The starting design is a small helical binder of 63 residues, set against bacterial dihydrofolate reductase.

Target sequence: MIGLVWAQASNGVIGRDGTLPWHLPEDLKHFRTLTAGTTVLMGRRTWESLPPRFRPLPGRRNLVLSRSQQEGVETFPDLRQALAVASGDVWVIGGAAVYQAALPFADRIVVTEIREAFEGDTRAPELRRPPDSVGDWQESSTGLHYRFLNWDGHSAEKAP

Starting binder: SLAEILKEVFEDDPEFYLLYLDIEPGLVSKETIQKGYDAYDKHIDDPDKAWDEIIEIVKEAEQ

The predicted pose of the binder on its target:
Amino acid sequence: MIGLVWAQASNGVIGRDGTLPWHLPEDLKHFRTLTAGTTVLMGRRTWESLPPRFRPLPGRRNLVLSRSQQEGVETFPDLRQALAVASGDVWVIGGAAVYQAALPFADRIVVTEIREAFEGDTRAPELRRPPDSVGDWQESSTGLHYRFLNWDGHSAEKAP
Amino acid sequence: SLAEILKEVFEDDPEFYLLYLDIEPGLVSKETIQKGYDAYDKHIDDPDKAWDEIIEIVKEAEQ
């Protein structure tokens, strides 16, 4: 199973200056629960955004897309080579270019939608159909409002 | 306190609590984060003791 997971603001923003523009601890907990014991697949910039203590993310096989070898992690020059060695469940965790490249292979897409809008320089990929399930709005301990969206089964077309 | 509110979110995982603090710029200093990791590592086999020390470290940093 190949899944994509991200959080986005109501205006589609997923990042600003290599970081998240919001504080949403419930999303990090959701991410941990979703990806625990799986393989996580990310681009070089996302890998570099992890604190050194969490390079690699513990309890997960970490795969990084980069043209250059990244120290201490399995590195692949493109998505197909990374997917060829992956086994079990794989979660694509960013960034925007990797999400876009992975859409044709996705069996699941899990999105945290934040009701509030944020300024940012990086946006979520556009999805071609509505989610299969829409969770209820919840209020974060930080005061933001969020909900979970799910696309299951054939949520993306096969790559050409 | 913010320290205790965030503990409620991550109650089963003090390491991910520290990850959250580490990736969120301006919440706590790098020194505070490192003290938290050291406390976690010191008490790897005693999560309740790890939590007690981590929360005290973060509460002191909030003052």
């Amino acid at each position: 199973m190949i899944g994509l997971v991200w959080a986005q603001a109501s205006n589609g923003v997923i990042g600003r200056d290599g970081t998240l523009p919001w504080h949403l601890p419930e999303d990090l907990k959701h991410f941990r629960t979703l990806t625990a014991g799986t393989t996580v697949l990310m681009g070089r910039r996302t890998w570099e955004s992890l604190p050194p203590r969490f390079r690699p993310l513990p309890g997960r096989r970490n795969l990084v897309l980069s043209r250059s070898q990244q120290e201490g992690v399995e590195t692949f020059p493109d998505l197909r080579q990374a997917l060829a060695v992956a086994s079990g469940d794989v979660w694509v965790i960013g960034g925007a270019a990797v999400y876009q490249a992975a859409l044709p292979f996705a069996d699941r897409i899990v999105v945290t939608e934040i009701r509030e809008a944020f300024e940012g320089d990086t946006r979520a990929p556009e999805l071609r159909r509505p989610p299969d399930s829409v969770g209820d709005w919840q209020e974060s301990s930080t005061g933001l409002h969020y909900r979970f969206l799910n696309w299951d089964g054939h949520s993306a077309e096969k790559a050409p | 306190s913010l320290a205790e509110i965030l503990k409620e979110v991550f109650e089963d995982d003090p390491e991910f609590y520290l990850l959250y603090l580490d990736i969120e710029p301006g919440l706590v200093s790098k020194e505070t984060i490192q003290k938290g990791y050291d406390a976690y590592d010191k008490h790897i086999d005693d999560p309740d003791k790890a939590w007690d020390e981590i929360i005290e470290i973060v509460k002191e940093a909030e003052q």

All the complexes here are models, and the outcomes are predictions drawn from them, with nothing measured.

The binder's first helix lays L6, V9 and F10 over the target helix that carries P25, L28 and K29, and the following loop pairs D12 and D13 with target R32. Its second helix runs from target R53 and F54, past L28 and P51, toward H23. From the third helix, Y37 and D41 also reach target R53. Each design is compared with its parent, the best one so far.

We begin with E15→W, in the binder's second helix, where the glutamate forms a salt bridge with target R53 and rests against F54. Bearing this substitution, the binder is predicted to bind far less strongly, and it is dropped. The model cannot place it with confidence, so there are no new contacts to read. The indole may simply be too bulky for this spot.

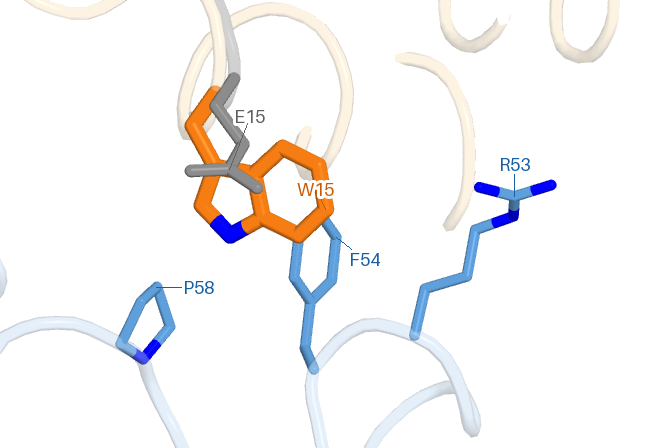
E15→W beside target R53, F54 and P58, with the old side chain in gray, the new one in orange and the target in blue. Only one of the repeated predictions is pictured each time, with dashes for its possible hydrogen bonds; the text goes by what most predictions agree on, which may be fewer bonds.

Next door is F16→W. The phenylalanine lies against target L28, R32 and R60. Swapped into the parent, the tryptophan boosts predicted binding, and this design becomes the parent. W16 keeps those neighbors and adds target F31 and F54. The larger ring probably fills more of a hollow lined by hydrophobic side chains and arginine stems.

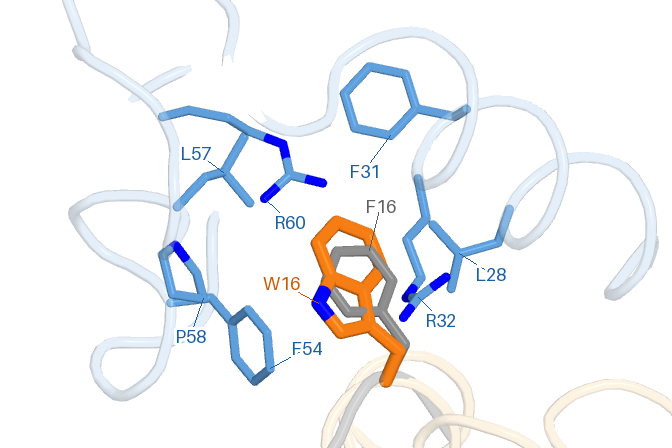
F16→W among target L28, F31, R32, F54, L57, P58 and R60.

W16→E puts an acid in place of that ring, which spans target L28, F31, R32, F54 and R60. Predicted binding is sharply down, and the tryptophan stays. E16 forms salt bridges with target K29 and R32 but leaves the hydrophobic residues, and contacts shift elsewhere in the interface. Exposed ion pairs apparently cannot repay the lost burial.

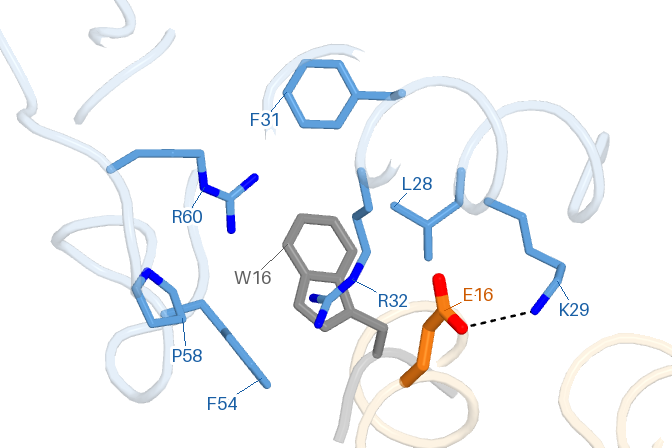
W16→E with target L28, K29, F31, R32, F54, P58 and R60.

E24→D + D41→S changes two separate sites. Binder E24, in the loop after the second helix, hydrogen-bonds to target H23, while D41 pairs with target R53. All told, the variant is expected to bind much more weakly, and neither substitution is kept. No reliable binding mode emerges. The shorter acid at 24 or the missing charge at 41 could be responsible, and this design cannot separate them.

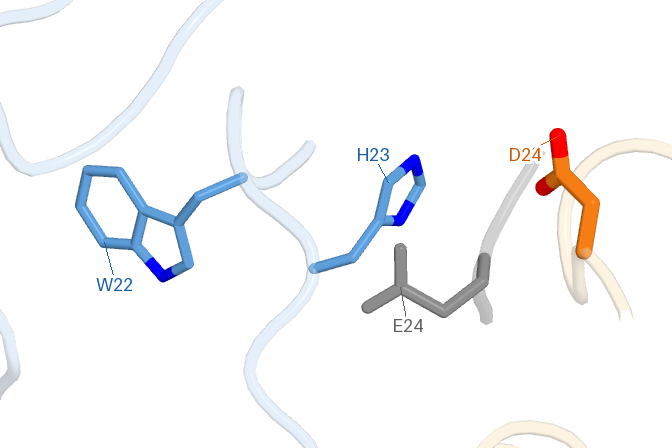
E24→D near target W22 and H23, with the variant laid onto the earlier design's pose.

Y20→V shrinks a second-helix residue that covers target P25 and L28. Under this substitution, predicted affinity goes down, so the parent stands. V20 reaches only L28. Binder W16 and L19 also lose touch with that leucine, and W16 with target R60. The ring seems to help seat its neighbors, and a β-branched valine is also a poorer helix former.

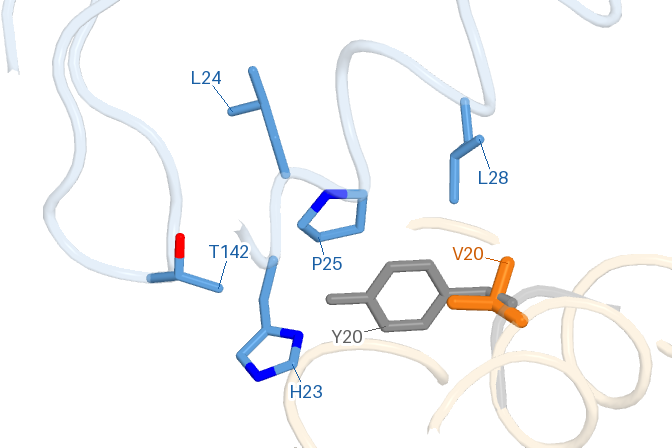
Y20→V with target H23, L24, P25, L28 and T142.

E15→D shortens the acid that meets target R53 and F54. The modeled interface is about as stable as before, and the glutamate is retained. D15 still touches F54 but no longer bridges to R53, which suggests that this ion pair contributes little.

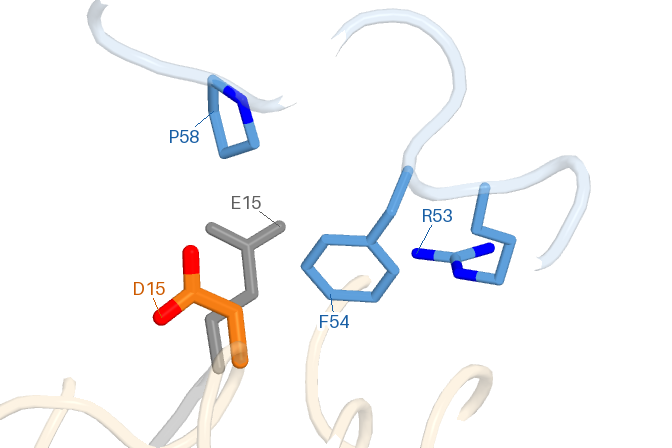
E15→D beside target R53, F54 and P58.

E24→S removes the loop glutamate that both hydrogen-bonds to and leans on target H23. With the serine, the binder is predicted to bind more strongly, and S24 is carried forward. It only grazes H23, so its contacts do not explain the gain. A small neutral residue may suit the loop better, or cost less to strip of water.

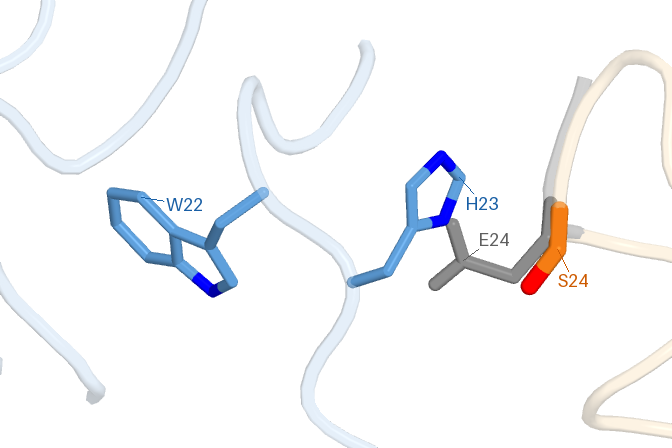
E24→S near target W22 and H23.

In W16→F + D22→A, the tryptophan comes out of its hollow between target L28, F31, R32, F54 and R60, and the aspartate out of its place against target P51. Together the changes leave predicted binding essentially unaltered, and neither is adopted. F16 loses F54, A22 still meets P51, and binder E15 picks up target P58. Since tryptophan outdid phenylalanine earlier, the alanine might be offsetting a loss, but it has not been tested alone.

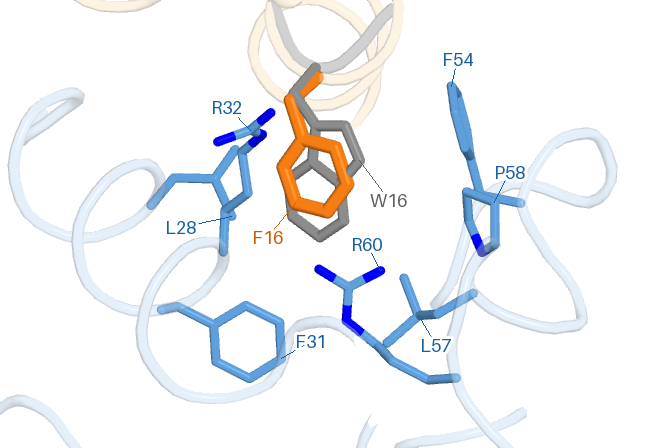
W16→F among target L28, F31, R32, F54, L57, P58 and R60.

E15→G + W16→N replaces both the glutamate at target R53 and F54 and the ring in the adjoining hollow. Computed binding falls far below the parent's, and the pair is discarded. G15 hardly reaches F54, N16 keeps only target L28 and R32, and binder V9 loses its packing against target K29. A small polar residue at 16 probably leaves the hollow underfilled, and glycine may loosen the helix, though their shares are unknown.

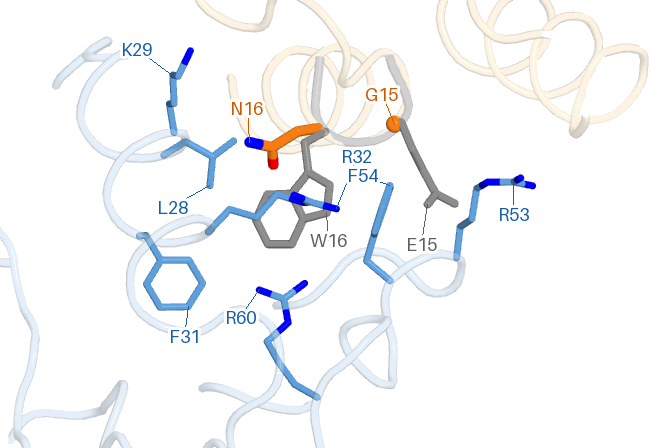
E15→G + W16→N with target L28, K29, F31, R32, R53, F54 and R60.

Y20→L exchanges the tyrosine, which in the current parent touches target L24, P25 and L28, for an aliphatic side chain. This variant is predicted to bind more weakly and is set aside. L20 holds P25 and L28 but misses L24, and a new hydrogen bond from binder S24 to target H23 does not make up the difference. Leucine favors helices, so the shortfall more likely lies in shape, with a flat ring covering this surface better.

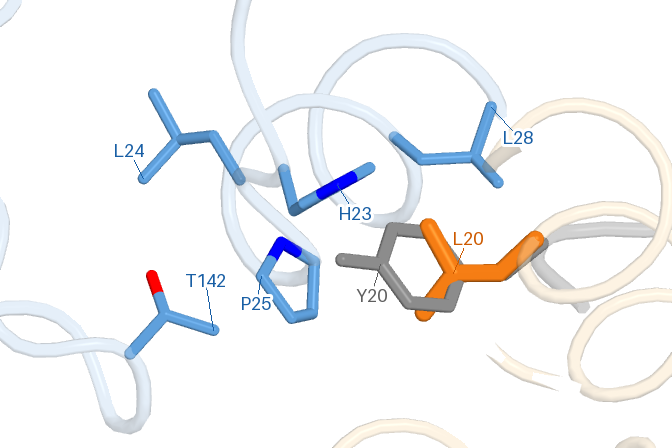
Y20→L with target H23, L24, P25, L28 and T142.

W16→F + Y20→F trims both aromatics, the one in the hollow by target F31 and F54 and the one over target L24, P25 and L28. Predicted affinity holds roughly steady, and the parent is unchanged. F16 now touches only target L28 and R32, whereas F20 adds target H23. A loss at one position could be cancelling a gain at the other.

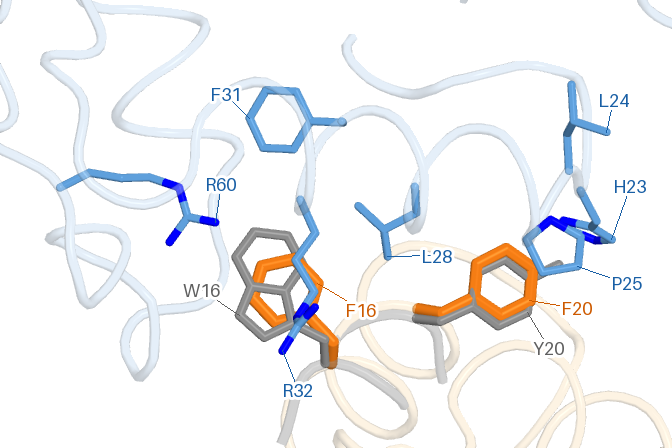
W16→F + Y20→F with target H23, L24, P25, L28, F31, R32 and R60.

Y20→F alone takes just the hydroxyl off the ring lying on target L24, P25 and L28. The modeled interface is plausibly more stable, and this is the new parent. F20 keeps those contacts and again extends to target H23. Without a hydroxyl to accommodate, the ring may settle more closely. The result also implies that giving up W16 masked this gain in the previous design.

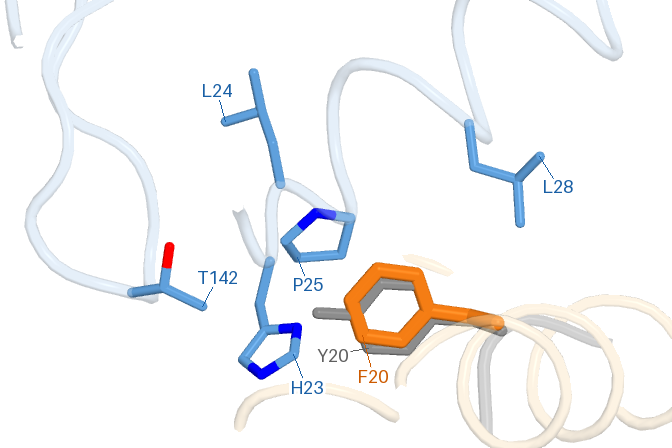
Y20→F with target H23, L24, P25, L28 and T142.

E15→L puts a hydrophobic residue where the glutamate engages target R53 and F54. Bearing the leucine, the binder has much the same predicted strength, and E15 stays. L15 touches F54 and has no salt bridge, just as with aspartate. The position appears indifferent to charge, which makes bulk the likelier problem with tryptophan here.

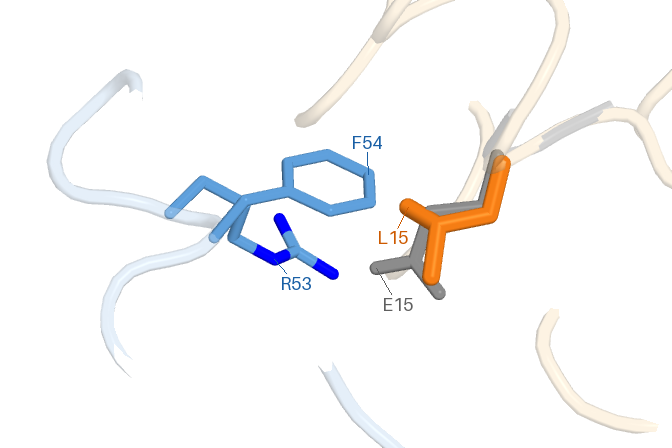
E15→L beside target R53 and F54.

L27→E alters the binder loop after the second helix, where the leucine rests on target H23. Introduced into the parent, the glutamate impairs predicted binding and is not kept. E27 scarcely meets the histidine, and binder I23 loses contact with target L28. The leucine probably gives H23 a nonpolar surface and steadies this end of the helix, which a water-seeking carboxylate would do poorly.

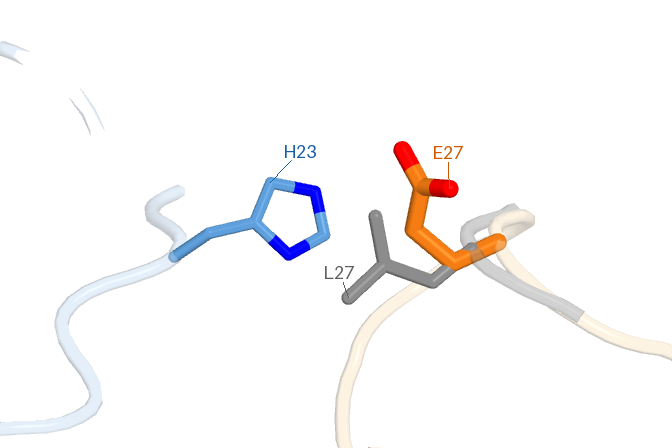
L27→E next to target H23.

F20→V replaces the ring that now stretches across target H23, L24, P25 and L28. Predicted binding is steeply down, and F20 remains. As before, valine reaches only L28. The drop is larger than it was from tyrosine, consistent with phenylalanine having more to lose.

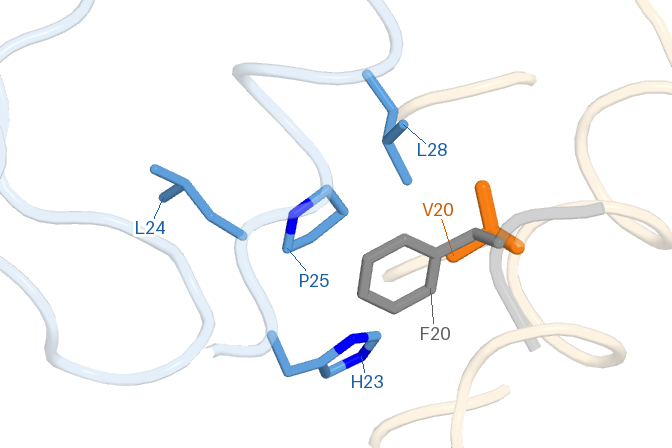
F20→V with target H23, L24, P25 and L28.

I5→K + E62→M lies away from the center of the interface. Binder I5, in the first helix, touches target S141, and E62, in the fourth, has no lasting contact with the target. Overall, the variant is predicted to bind more strongly, and both substitutions go forward. K5 only brushes S141 and M62 stays clear of the target, so the contacts offer no explanation. The binder's own fold or its less negative charge could matter, but neither substitution can be credited alone.

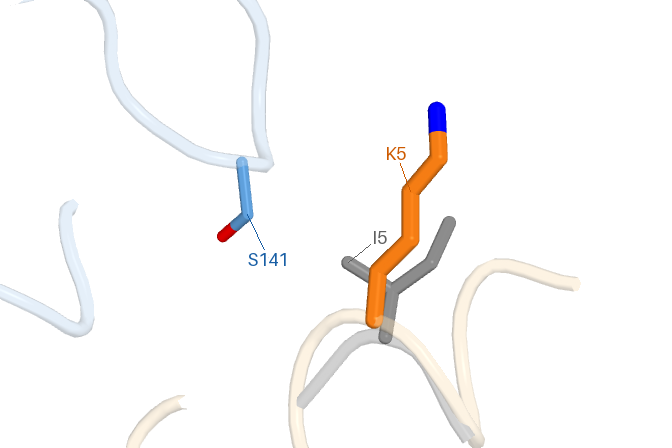
I5→K next to target S141.

E8→D + K35→R makes conservative exchanges in the binder's first and third helices, at residues with no persistent target contact. Under these substitutions, predicted affinity stays about level, and the parent is kept. The new side chains do not engage the target either and their charges are unchanged, so little effect is unsurprising.

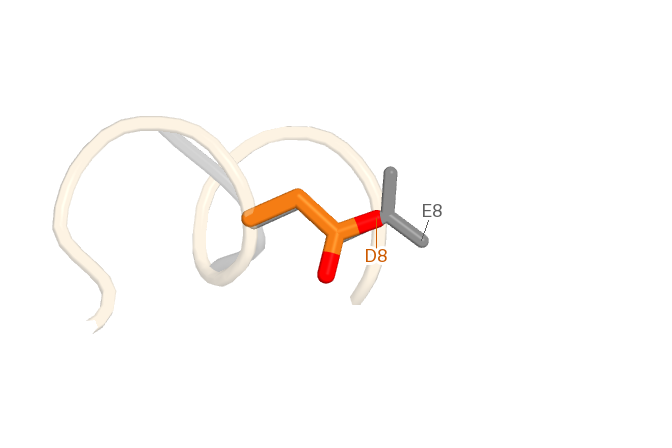
E8→D, with no target residue close enough to be drawn.

The best design is therefore the one carrying I5→K + F16→W + Y20→F + E24→S + E62→M. It is predicted to bind far better than the start, and its interface is modeled with confidence.

Final binder: SLAEKLKEVFEDDPEWYLLFLDISPGLVSKETIQKGYDAYDKHIDDPDKAWDEIIEIVKEAMQ

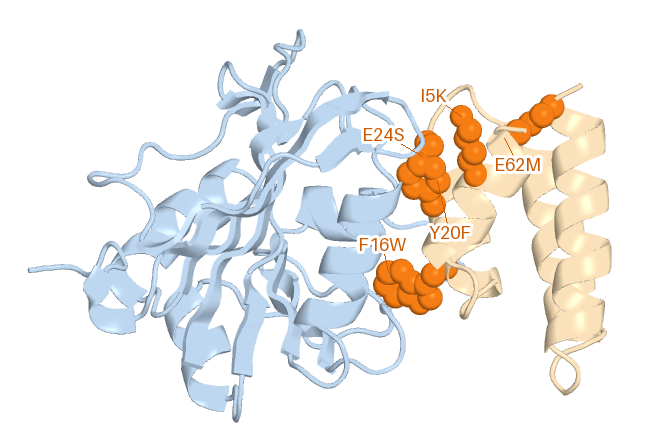
The whole final complex, with the target in pale blue, the binder in pale orange and the side chains that differ from the start as orange spheres.

For this target, the predictions favor two aromatic anchors on the binder's second helix, on either side of target L28. Position 16 does best with tryptophan, filling the hollow bounded by target F31, R32, F54 and R60. Position 20 does best with phenylalanine, lying across target H23, L24 and P25. In the following loop, they favor a small neutral serine at 24 and a hydrophobic leucine at 27, against target H23.

Around these, the model keeps binder L6, V9 and F10 on the target's P25 helix, L19 and I23 on target L28 and P51, D12 and D13 on target R32, and Y37 and D41 on target R53. None of these was varied alone, so their individual worth is unknown. Binder position 15 tolerates an acid or a leucine, and K5 and M62 are supported only as a pair.

The predictions argue against small polar or acidic residues at 16, valine or leucine at 20, tryptophan at 15 and glutamate at 27. Despite the basic residues around this site, they reward well-fitted nonpolar packing more than added salt bridges.